Mutational analysis of a minibinder against a YcfA family protein

Target, a YcfA family protein from the Parcubacteria group: MSKFLSMPKLKSVSYNEFVRKLLKAGYLPIRKSKHTIYLNTKKQITIPISHKHKNDIPKGLLNKLIKEMRISREEFYNL

Starting binder: ESELMELVRLMKEAYQEALQSFASQGFSSPEERERAKKMFRKFIGFFEEFVDELLEENPGEDEEVREEVREFKDEVVDEFERLLESL

Structure prediction before any mutation:
């Protein structure tokens, strides 16, 4: 199968599944207020997640967060 | 293994990697050592707090699973505190 044809369509994920992928990517939660802040100590990247998204992460927000993590969509879904 | 326990194990691994990196660096001064120890204590506190939050956010889990998570949390905190004491 061609790699360009295997690029996944963006699908929503549950909050817990998103957190699982963040943890697998080396992010750890370091602050809680209106947002939980996830820090990757090696990359020095922080990802803020609002508590309003406790059910599902909307596709638009998910796309933004994946870009902030500086990984491809394929890499994200393979976590 | 339950989804809750899997999340907590992944959380431990993320914190452990960060804390072991701090522990392995060596320190050029007593001030640098004390800053690292303070950060280490903060990370232990964060781990404990966020496991407690996961338990609060998942009240429908089997009570046996929830108790296993609490026991694991305490074991991990003890492990991290021993590592802190070795610095």
């Amino acid at each position: 199968m061609s790699k360009f044809l295997s690029m996944p369509k963006l699908k929503s994920v549950s909050y817990n599944e998103f957190v699982r992928k963040l943890l697998k990517a080396g992010y750890l939660p370091i602050r809680k207020s209106k947002h939980t802040i996830y820090l990757n100590t090696k990359k020095q990247i922080t990802i803020p997640i609002s508590h309003k998204h406790k059910n599902d992460i909307p596709k638009g927000l998910l796309n933004k967060l994946i870009k902030e993590m500086r990984i491809s969509r394929e890499e994200f879904y393979n976590l | 293994e339950s989804e809750l326990m899997e999340l907590v194990r992944l959380m431990k691994e993320a914190y452990q990697e960060a804390l072991q990196s701090f522990a392995s660096q060596g320190f050029s001064s007593p001030e640098e050592r004390e800053r690292a120890k303070k950060m280490f204590r903060k990370f232990i506190g964060f781990f404990e707090e966020f496991v407690d939050e996961l338990l609060e956010e998942n009240p429908g889990e089997d009570e046996e699973v929830r108790e296993e998570v609490r026991e694991f949390k305490d074991e991990v905190v003890d492990e991290f505190e021993r590592l802190l004491e070795s610095l």

All structures and changes in binding described here were predicted by a model that rated each variant's interface, and none was measured.

(1) Binder tyrosine 15 was mutated to glutamine, phenylalanine 50 to glycine and glutamate 57 to glutamine. On the target, the tyrosine had contacted Leu28 and Pro29, the phenylalanine had covered Pro29 to Lys32 and Thr36, and the glutamate had paired with Lys54. The calculation favored this variant over the starting design, making it the current lead. Gln15 stayed against target Leu28, Gly50 only grazed Pro29, and Gln57 met the target's Tyr15 and His51 backbone. New contacts elsewhere, including a salt bridge from binder Glu56 to target Lys32, may have offset the lost aromatic packing.

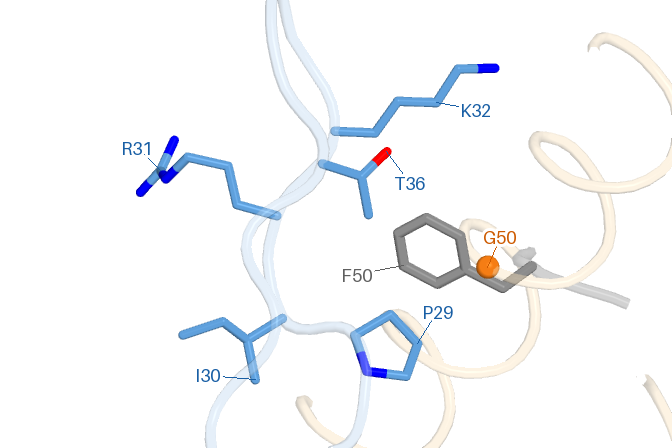
Phenylalanine 50 to glycine beside target Pro29 to Lys32 and Thr36, with the old side chain gray, the new residue orange and the target blue. Throughout, dashed lines are the polar contacts of just the one model drawn; the text follows the consensus of the predictions, so the two can differ.

(2) Binder leucine 7, which lay against target Asn16 and Arg20, was changed to methionine, and alanine 18, which grazed target Leu28, to glycine. This pair was strongly disfavored by the calculation. The binder could not be placed reliably, so no contacts explained the result, although glycine may have weakened the first helix.

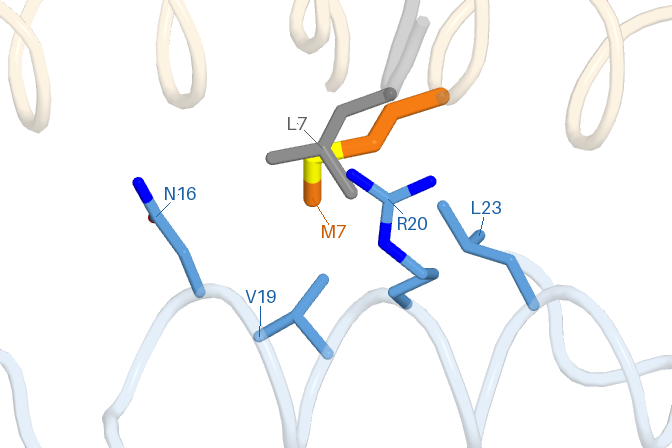
Leucine 7 to methionine, with target Asn16, Val19, Arg20 and Leu23.

(3) In the binder's second helix, phenylalanine 46 was mutated to leucine and glutamate 53 to isoleucine. Phe46 had rested on target Ile30, while Glu53 had touched target His51 and paired with Lys32. The variant was favored and became the current lead. In a shifted pose, Leu46 made only light contact, but Ile53 lay along target Pro29, Ile30 and Arg31, binder Met11 reached Leu28, and Gln15 hydrogen-bonded to the target's Gly26 backbone. A branched hydrocarbon plausibly suited this largely nonpolar strand, though neither mutation was tested alone.

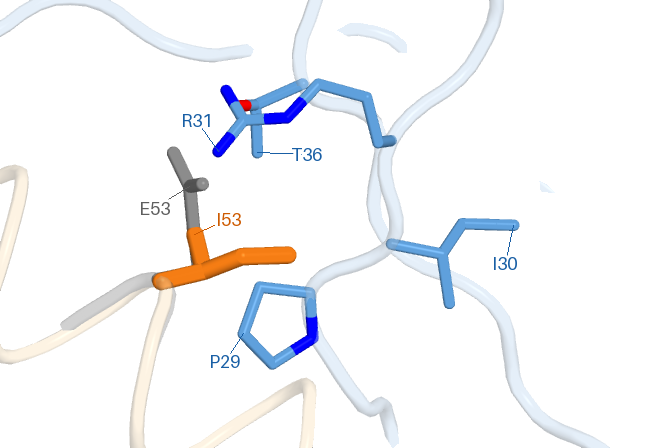
Glutamate 53 to isoleucine, with target Pro29, Ile30, Arg31 and Thr36.

(4) Binder glutamate 6, salt-bridged to target Arg20, was changed to phenylalanine, and leucine 46, loosely touching target Leu28, Ile30 and Thr41, to glutamate. The calculation strongly disfavored the combination. Phe6 found no lasting partner, and Glu46 skimmed target Leu28, Leu39 and Thr41. Either the lost ion pair or a charge placed beside leucines could have been responsible.

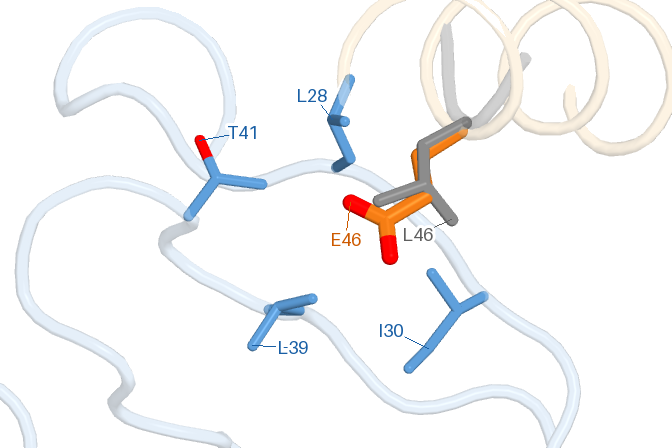
Leucine 46 to glutamate near target Leu28, Ile30, Leu39 and Thr41.

(5) This variant changed binder alanine 14 to lysine, isoleucine 53 to threonine and glutamine 57 to tyrosine. On the target, the alanine had brushed Leu23, Lys24 and Gly26, the isoleucine had covered Pro29 to Arg31, and the glutamine had hydrogen-bonded to Thr36. It was strongly disfavored. The binder moved, bringing Lys14 to target Leu23, Thr53 to target Lys32, and Tyr57 to target Tyr15, His51 and Lys54. These contacts apparently did not replace the strand packing lost at binder positions 11 and 53.

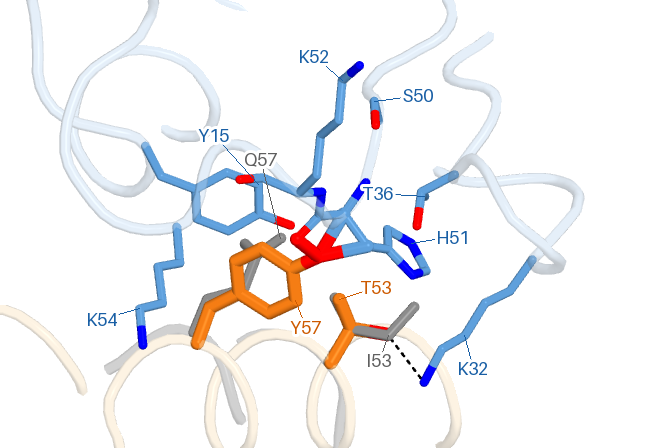
Glutamine 57 to tyrosine and isoleucine 53 to threonine, with target Tyr15, Lys32, Thr36, His51 and Lys54.

(6) Binder alanine 14, at the edge of target Leu23, Lys24 and Gly26, was mutated to valine, and leucine 54, which sat against target Pro29, to glycine. The calculation disfavored this by a wide margin. Val14 gained packing against target Gly26 and Leu28, but Gly54 had no steady partner, and binder Gln15 and Gln57 lost their hydrogen bonds. Glycine may have cost both nonpolar contact and helix stability.

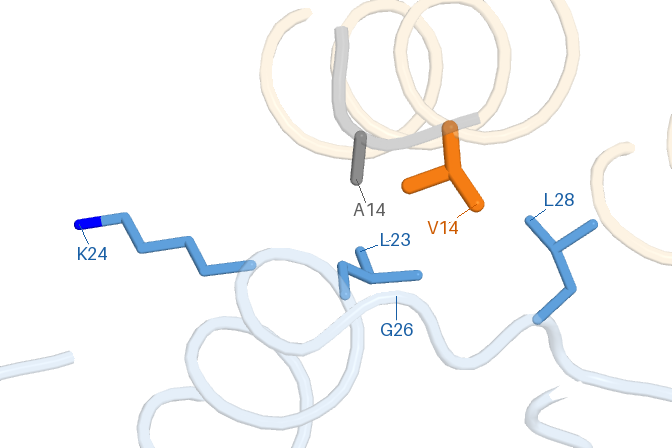
Alanine 14 to valine beside target Leu23, Lys24, Gly26 and Leu28.

(7) Binder glutamine 15 was changed to leucine and glutamate 56 to isoleucine. The former had engaged the target's Gly26 backbone and Leu28, and the latter had formed a salt bridge with target Arg31. The variant was strongly disfavored, and no dependable binding mode emerged. Neither new side chain could form its predecessor's polar bond, which offered a possible explanation.

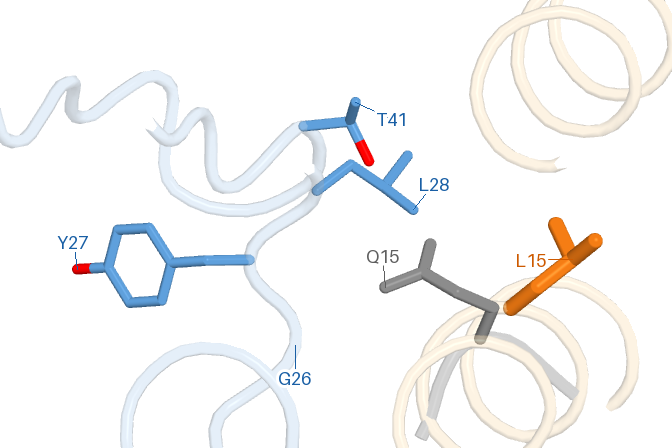
Glutamine 15 to leucine, with target Gly26, Tyr27, Leu28 and Thr41.

(8) Binder phenylalanine 43, in glancing contact with target Leu28 and Thr41, was mutated to tyrosine, as was glutamate 56, the partner of target Arg31. The calculation disfavored the result. Tyr43 hydrogen-bonded to the target's Thr41 backbone, whereas Tyr56 scarcely reached Arg31. The lost salt bridge probably outweighed the added hydrogen bond.

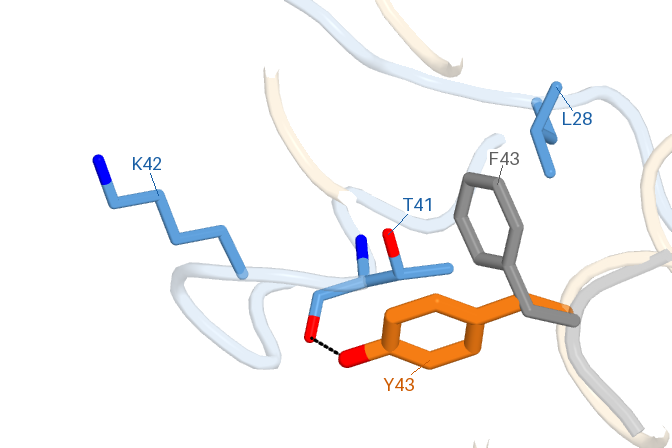
Phenylalanine 43 to tyrosine near target Leu28, Thr41 and Lys42.

(9) The next binder mutations were leucine 46 to methionine and glutamate 56 to glycine. Leu46 had skimmed target Leu28, Ile30 and Thr41, and Glu56 had paired with target Arg31. Relative to the current lead, the variant was heavily disfavored. Met46 remained loosely engaged, Gly56 made no steady contact, and binder Gln15 lost its bond to target Gly26. The missing polar bonds, perhaps with a more flexible helix, were a likely cause.

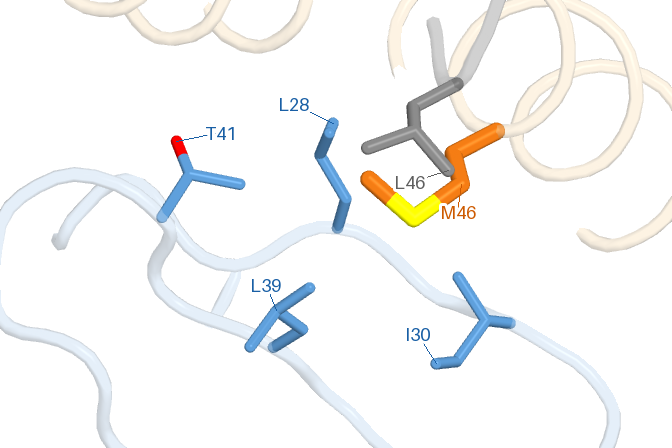
Leucine 46 to methionine, with target Leu28, Ile30, Leu39 and Thr41.

(10) Binder glutamine 15 was changed to methionine, phenylalanine 43 to valine and isoleucine 53 to glycine. Their respective target contacts had been Gly26 and Leu28, a light touch on Leu28 and Thr41, and Pro29 to Arg31. The calculation disfavored this set. With the binder repositioned, Met15 met target Pro29, Val43 disengaged, and Gly53 only brushed target Lys32, Thr36 and His51. Binder Met11 and Leu54 also lost their strand contacts, suggesting that poorer coverage of that surface mattered.

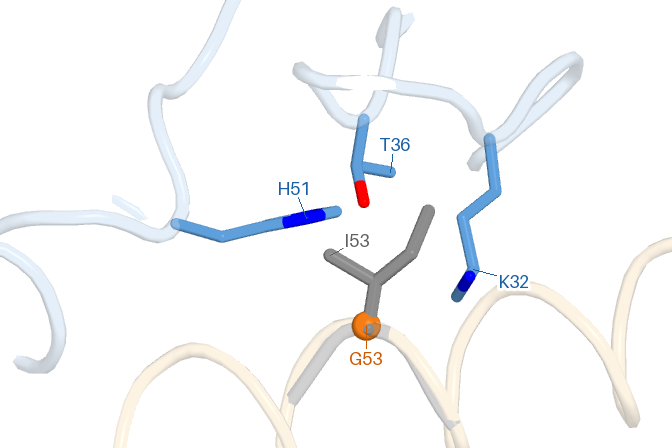
Isoleucine 53 to glycine, with target Lys32, Thr36 and His51.

(11) This variant took binder glutamate 6 to lysine, glutamine 15 to methionine and leucine 46 to methionine. Glu6 had paired with target Arg20, Gln15 had engaged target Gly26 and Leu28, and Leu46 had grazed target Leu28, Ile30 and Thr41. It was strongly disfavored by the calculation. The pose was too uncertain to interpret, but repulsion between Lys6 and target Arg20, or loss of the glutamine's hydrogen bond, might have contributed.

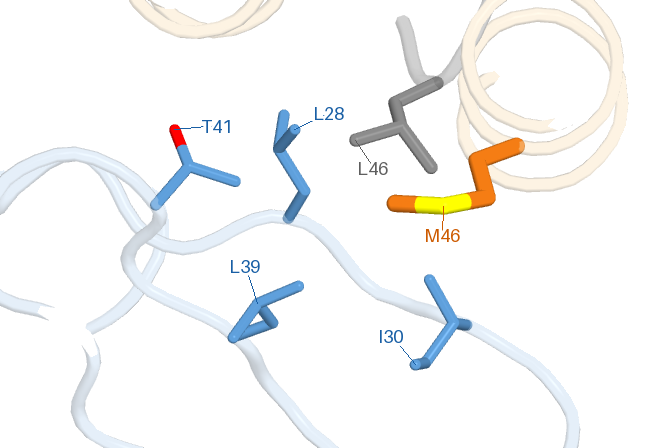
Leucine 46 to methionine beside target Leu28, Ile30, Leu39 and Thr41.

(12) Binder leucine 7 was mutated to lysine, phenylalanine 43 to histidine and isoleucine 53 to lysine. On the target, the leucine had pressed against Arg20 and Leu23, the phenylalanine had brushed Leu28 and Thr41, and the isoleucine had spanned Pro29 to Arg31. The calculation strongly disfavored the variant and gave no reliable placement. Lysines were presumably ill suited to packing sites bordered by target arginines.

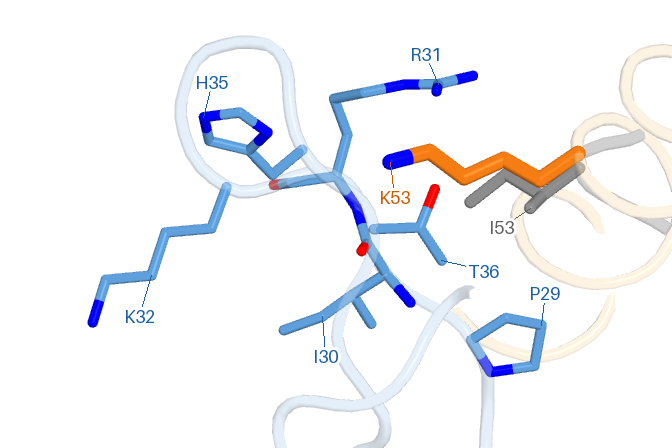
Isoleucine 53 to lysine, with target Pro29 to Lys32, His35 and Thr36.

(13) Binder glycine 50, just within reach of target Pro29, was changed to alanine, and isoleucine 53, lying over target Pro29 to Arg31, to threonine. The pair was disfavored. The pose shifted, with Ala50 against target Pro29 and Thr53 hydrogen-bonded to target Lys32 and touching His51, while binder Met11 left target Leu28. Similar movement in variants 5 and 10 suggested that Ile53 held the binder in register on the strand.

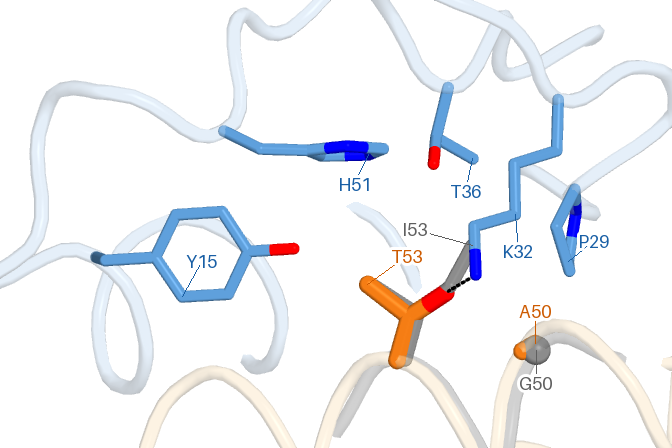
Isoleucine 53 to threonine and glycine 50 to alanine, with target Tyr15, Pro29, Lys32, Thr36 and His51.

(14) In the binder's first helix, leucine 7 was mutated to glutamine and leucine 10 to alanine. Both had contacted target Arg20, the first also touching Leu23 and the second Lys24. Favored by the calculation, this variant became the current lead. Gln7 hydrogen-bonded to the target's Asn16 backbone while lying against Val19, Arg20 and Leu23, and Ala10 retained target Lys24. Binder Leu54 gained target Leu23, although Glu6 lost its salt bridge. Glutamine may have added a polar anchor without sacrificing packing, and alanine may have allowed a closer fit.

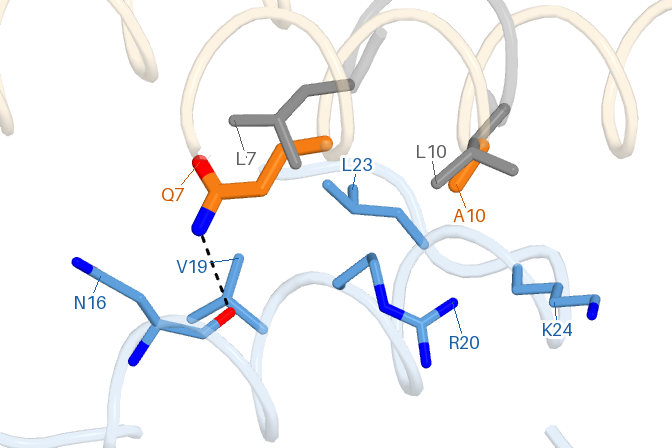
Leucine 7 to glutamine and leucine 10 to alanine, with target Asn16, Val19, Arg20, Leu23 and Lys24.

(15) Binder phenylalanine 43, which skimmed target Leu28 and Thr41, was changed to isoleucine, and asparagine 58, a loop residue without a steady target partner, to histidine. The calculation favored the variant, and both mutations were carried into the current lead. Ile43 only grazed target Thr41, His58 only grazed target Asn16, and binder Glu3 gained packing against that asparagine. These modest differences did not clearly explain the gain.

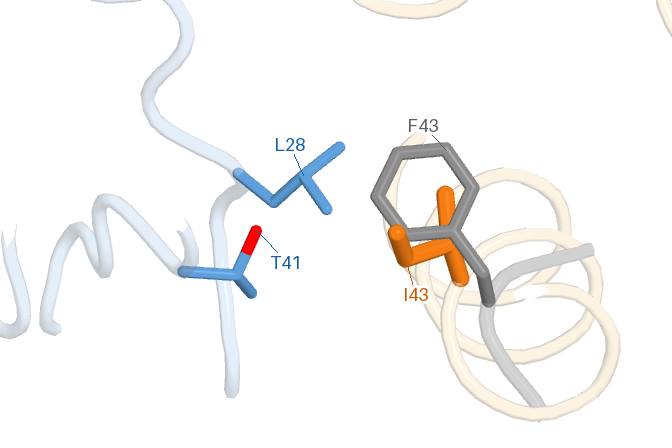
Phenylalanine 43 to isoleucine near target Leu28 and Thr41.

(16) Binder glutamine 7 was mutated to serine, glutamine 15 to valine and glutamine 57 to alanine. They had hydrogen-bonded, respectively, to the target's Asn16 backbone, Gly26 backbone and Tyr38. Together the mutations were strongly disfavored. Val15 still met target Leu28, but Ser7 and Ala57 made only faint contacts, and none kept its hydrogen bond. The shorter side chains probably lacked the reach or the amide chemistry these sites called for.

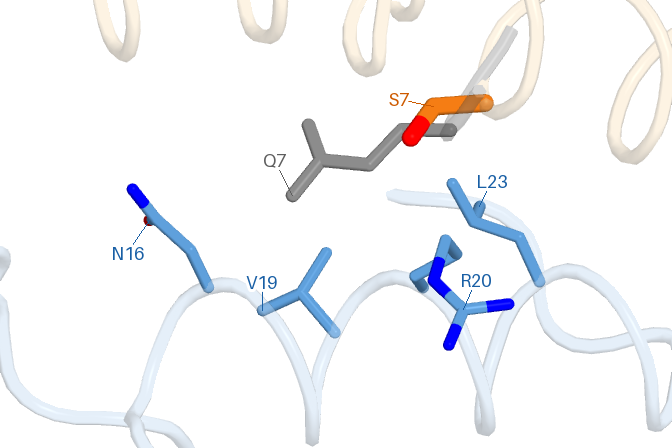
Glutamine 7 to serine, with target Asn16, Val19, Arg20 and Leu23.

(17) Binder alanine 10, next to target Lys24, was returned to leucine, and methionine 11, nestled among target Leu23, Leu28 and Pro29, was changed to glutamate. The calculation heavily disfavored this variant and could not settle on a pose. Since earlier leads had accommodated Leu10, a carboxylate facing the hydrophobic patch was the likelier cause.

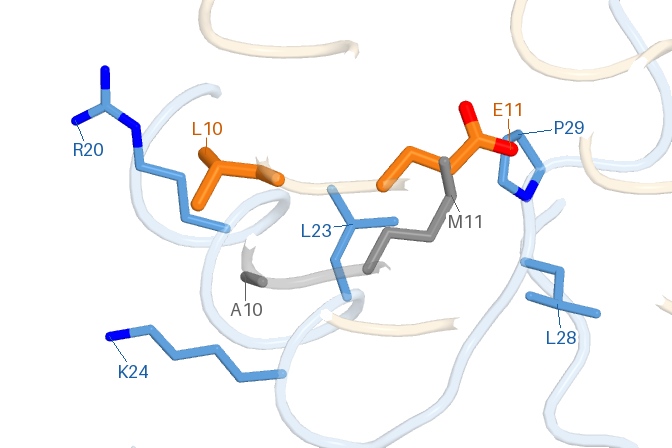
Methionine 11 to glutamate and alanine 10 to leucine, with target Arg20, Leu23, Lys24, Leu28 and Pro29.

(18) Binder alanines 10 and 14, both against target Lys24, were each mutated to glutamine, and leucine 46, by now resting on target Leu28, to serine. The variant was disfavored by a large margin. In an altered pose, both glutamines hydrogen-bonded to the target's Lys24 backbone and Ser46 to its Pro29 backbone. Binder Glu3 and Gln7, however, lost their bonds to target Asn16, so the new bonds seemed to come at the expense of the overall fit.

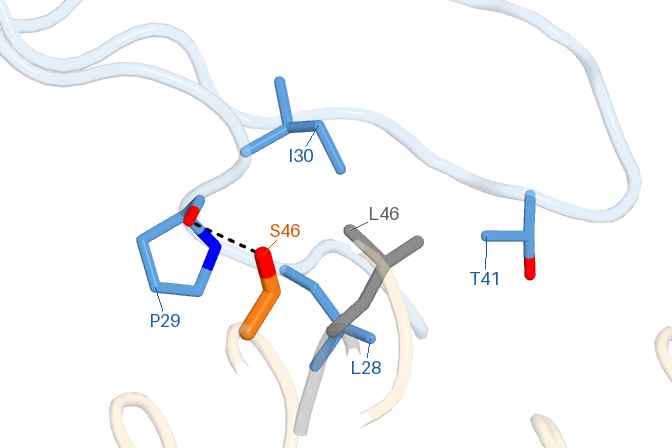
Leucine 46 to serine beside target Leu28, Pro29, Ile30 and Thr41.

(19) Binder glutamate 3, hydrogen-bonded to target Asn16, was changed to tyrosine, and alanine 10, touching target Lys24, to threonine. The calculation disfavored the pair. Tyr3 bonded to the target's Asn16 backbone and Thr10 contacted target Leu23 and Lys24, but binder Gln7 lost its hold on Asn16, Val19 and Arg20. Either larger neighbor could have displaced it.

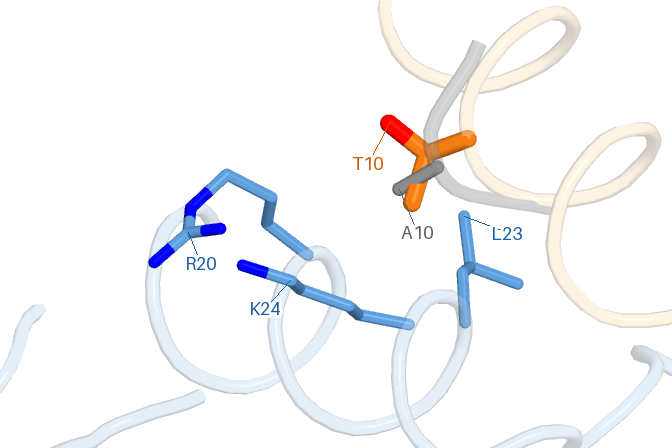
Alanine 10 to threonine, with target Arg20, Leu23 and Lys24.

The best design overall was variant 15, which accumulated the mutations of variants 1, 3, 14 and 15. The calculation strongly favored it over the starting binder, and its interface was predicted with confidence.

Final binder: ESELMEQVRAMKEAQQEALQSFASQGFSSPEERERAKKMFRKIIGLFEEGVDILLEQHPGEDEEVREEVREFKDEVVDEFERLLESL

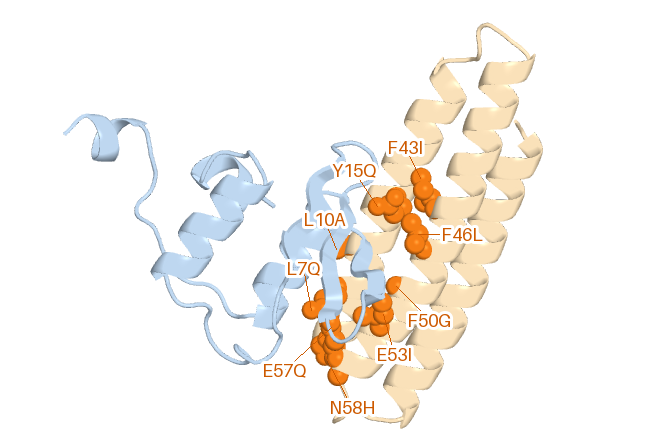
The final complex, with the target pale blue, the binder pale orange and side chains that differ from the start as orange spheres.

The predictions favored a binder that covered target Leu23 and the Leu28 to Arg31 strand with nonpolar side chains: methionine at 11, leucine at 46 and 54, and isoleucine at 53. Around this core they favored long polar residues, with Glu3 and Gln7 at target Asn16, Gln15 at the target's Gly26 backbone, Gln57 at target Tyr38, and Glu56 opposite target Arg31. Small residues appeared to suit binder positions 10 and 14, where alanines faced target Lys24, and position 50, where glycine was retained. Because mutations were always combined, these individual preferences remained inferences.

The predictions disfavored variants that put charge at binder positions 11, 46 or 53, placed lysine near target Arg20, reduced Ile53 or Leu54 to smaller residues, or gave up Glu56 or the hydrogen-bonding glutamines. Variants that enlarged Ala10 or Ala14 also fared worse, and added contacts did not improve predicted binding when these established ones were displaced.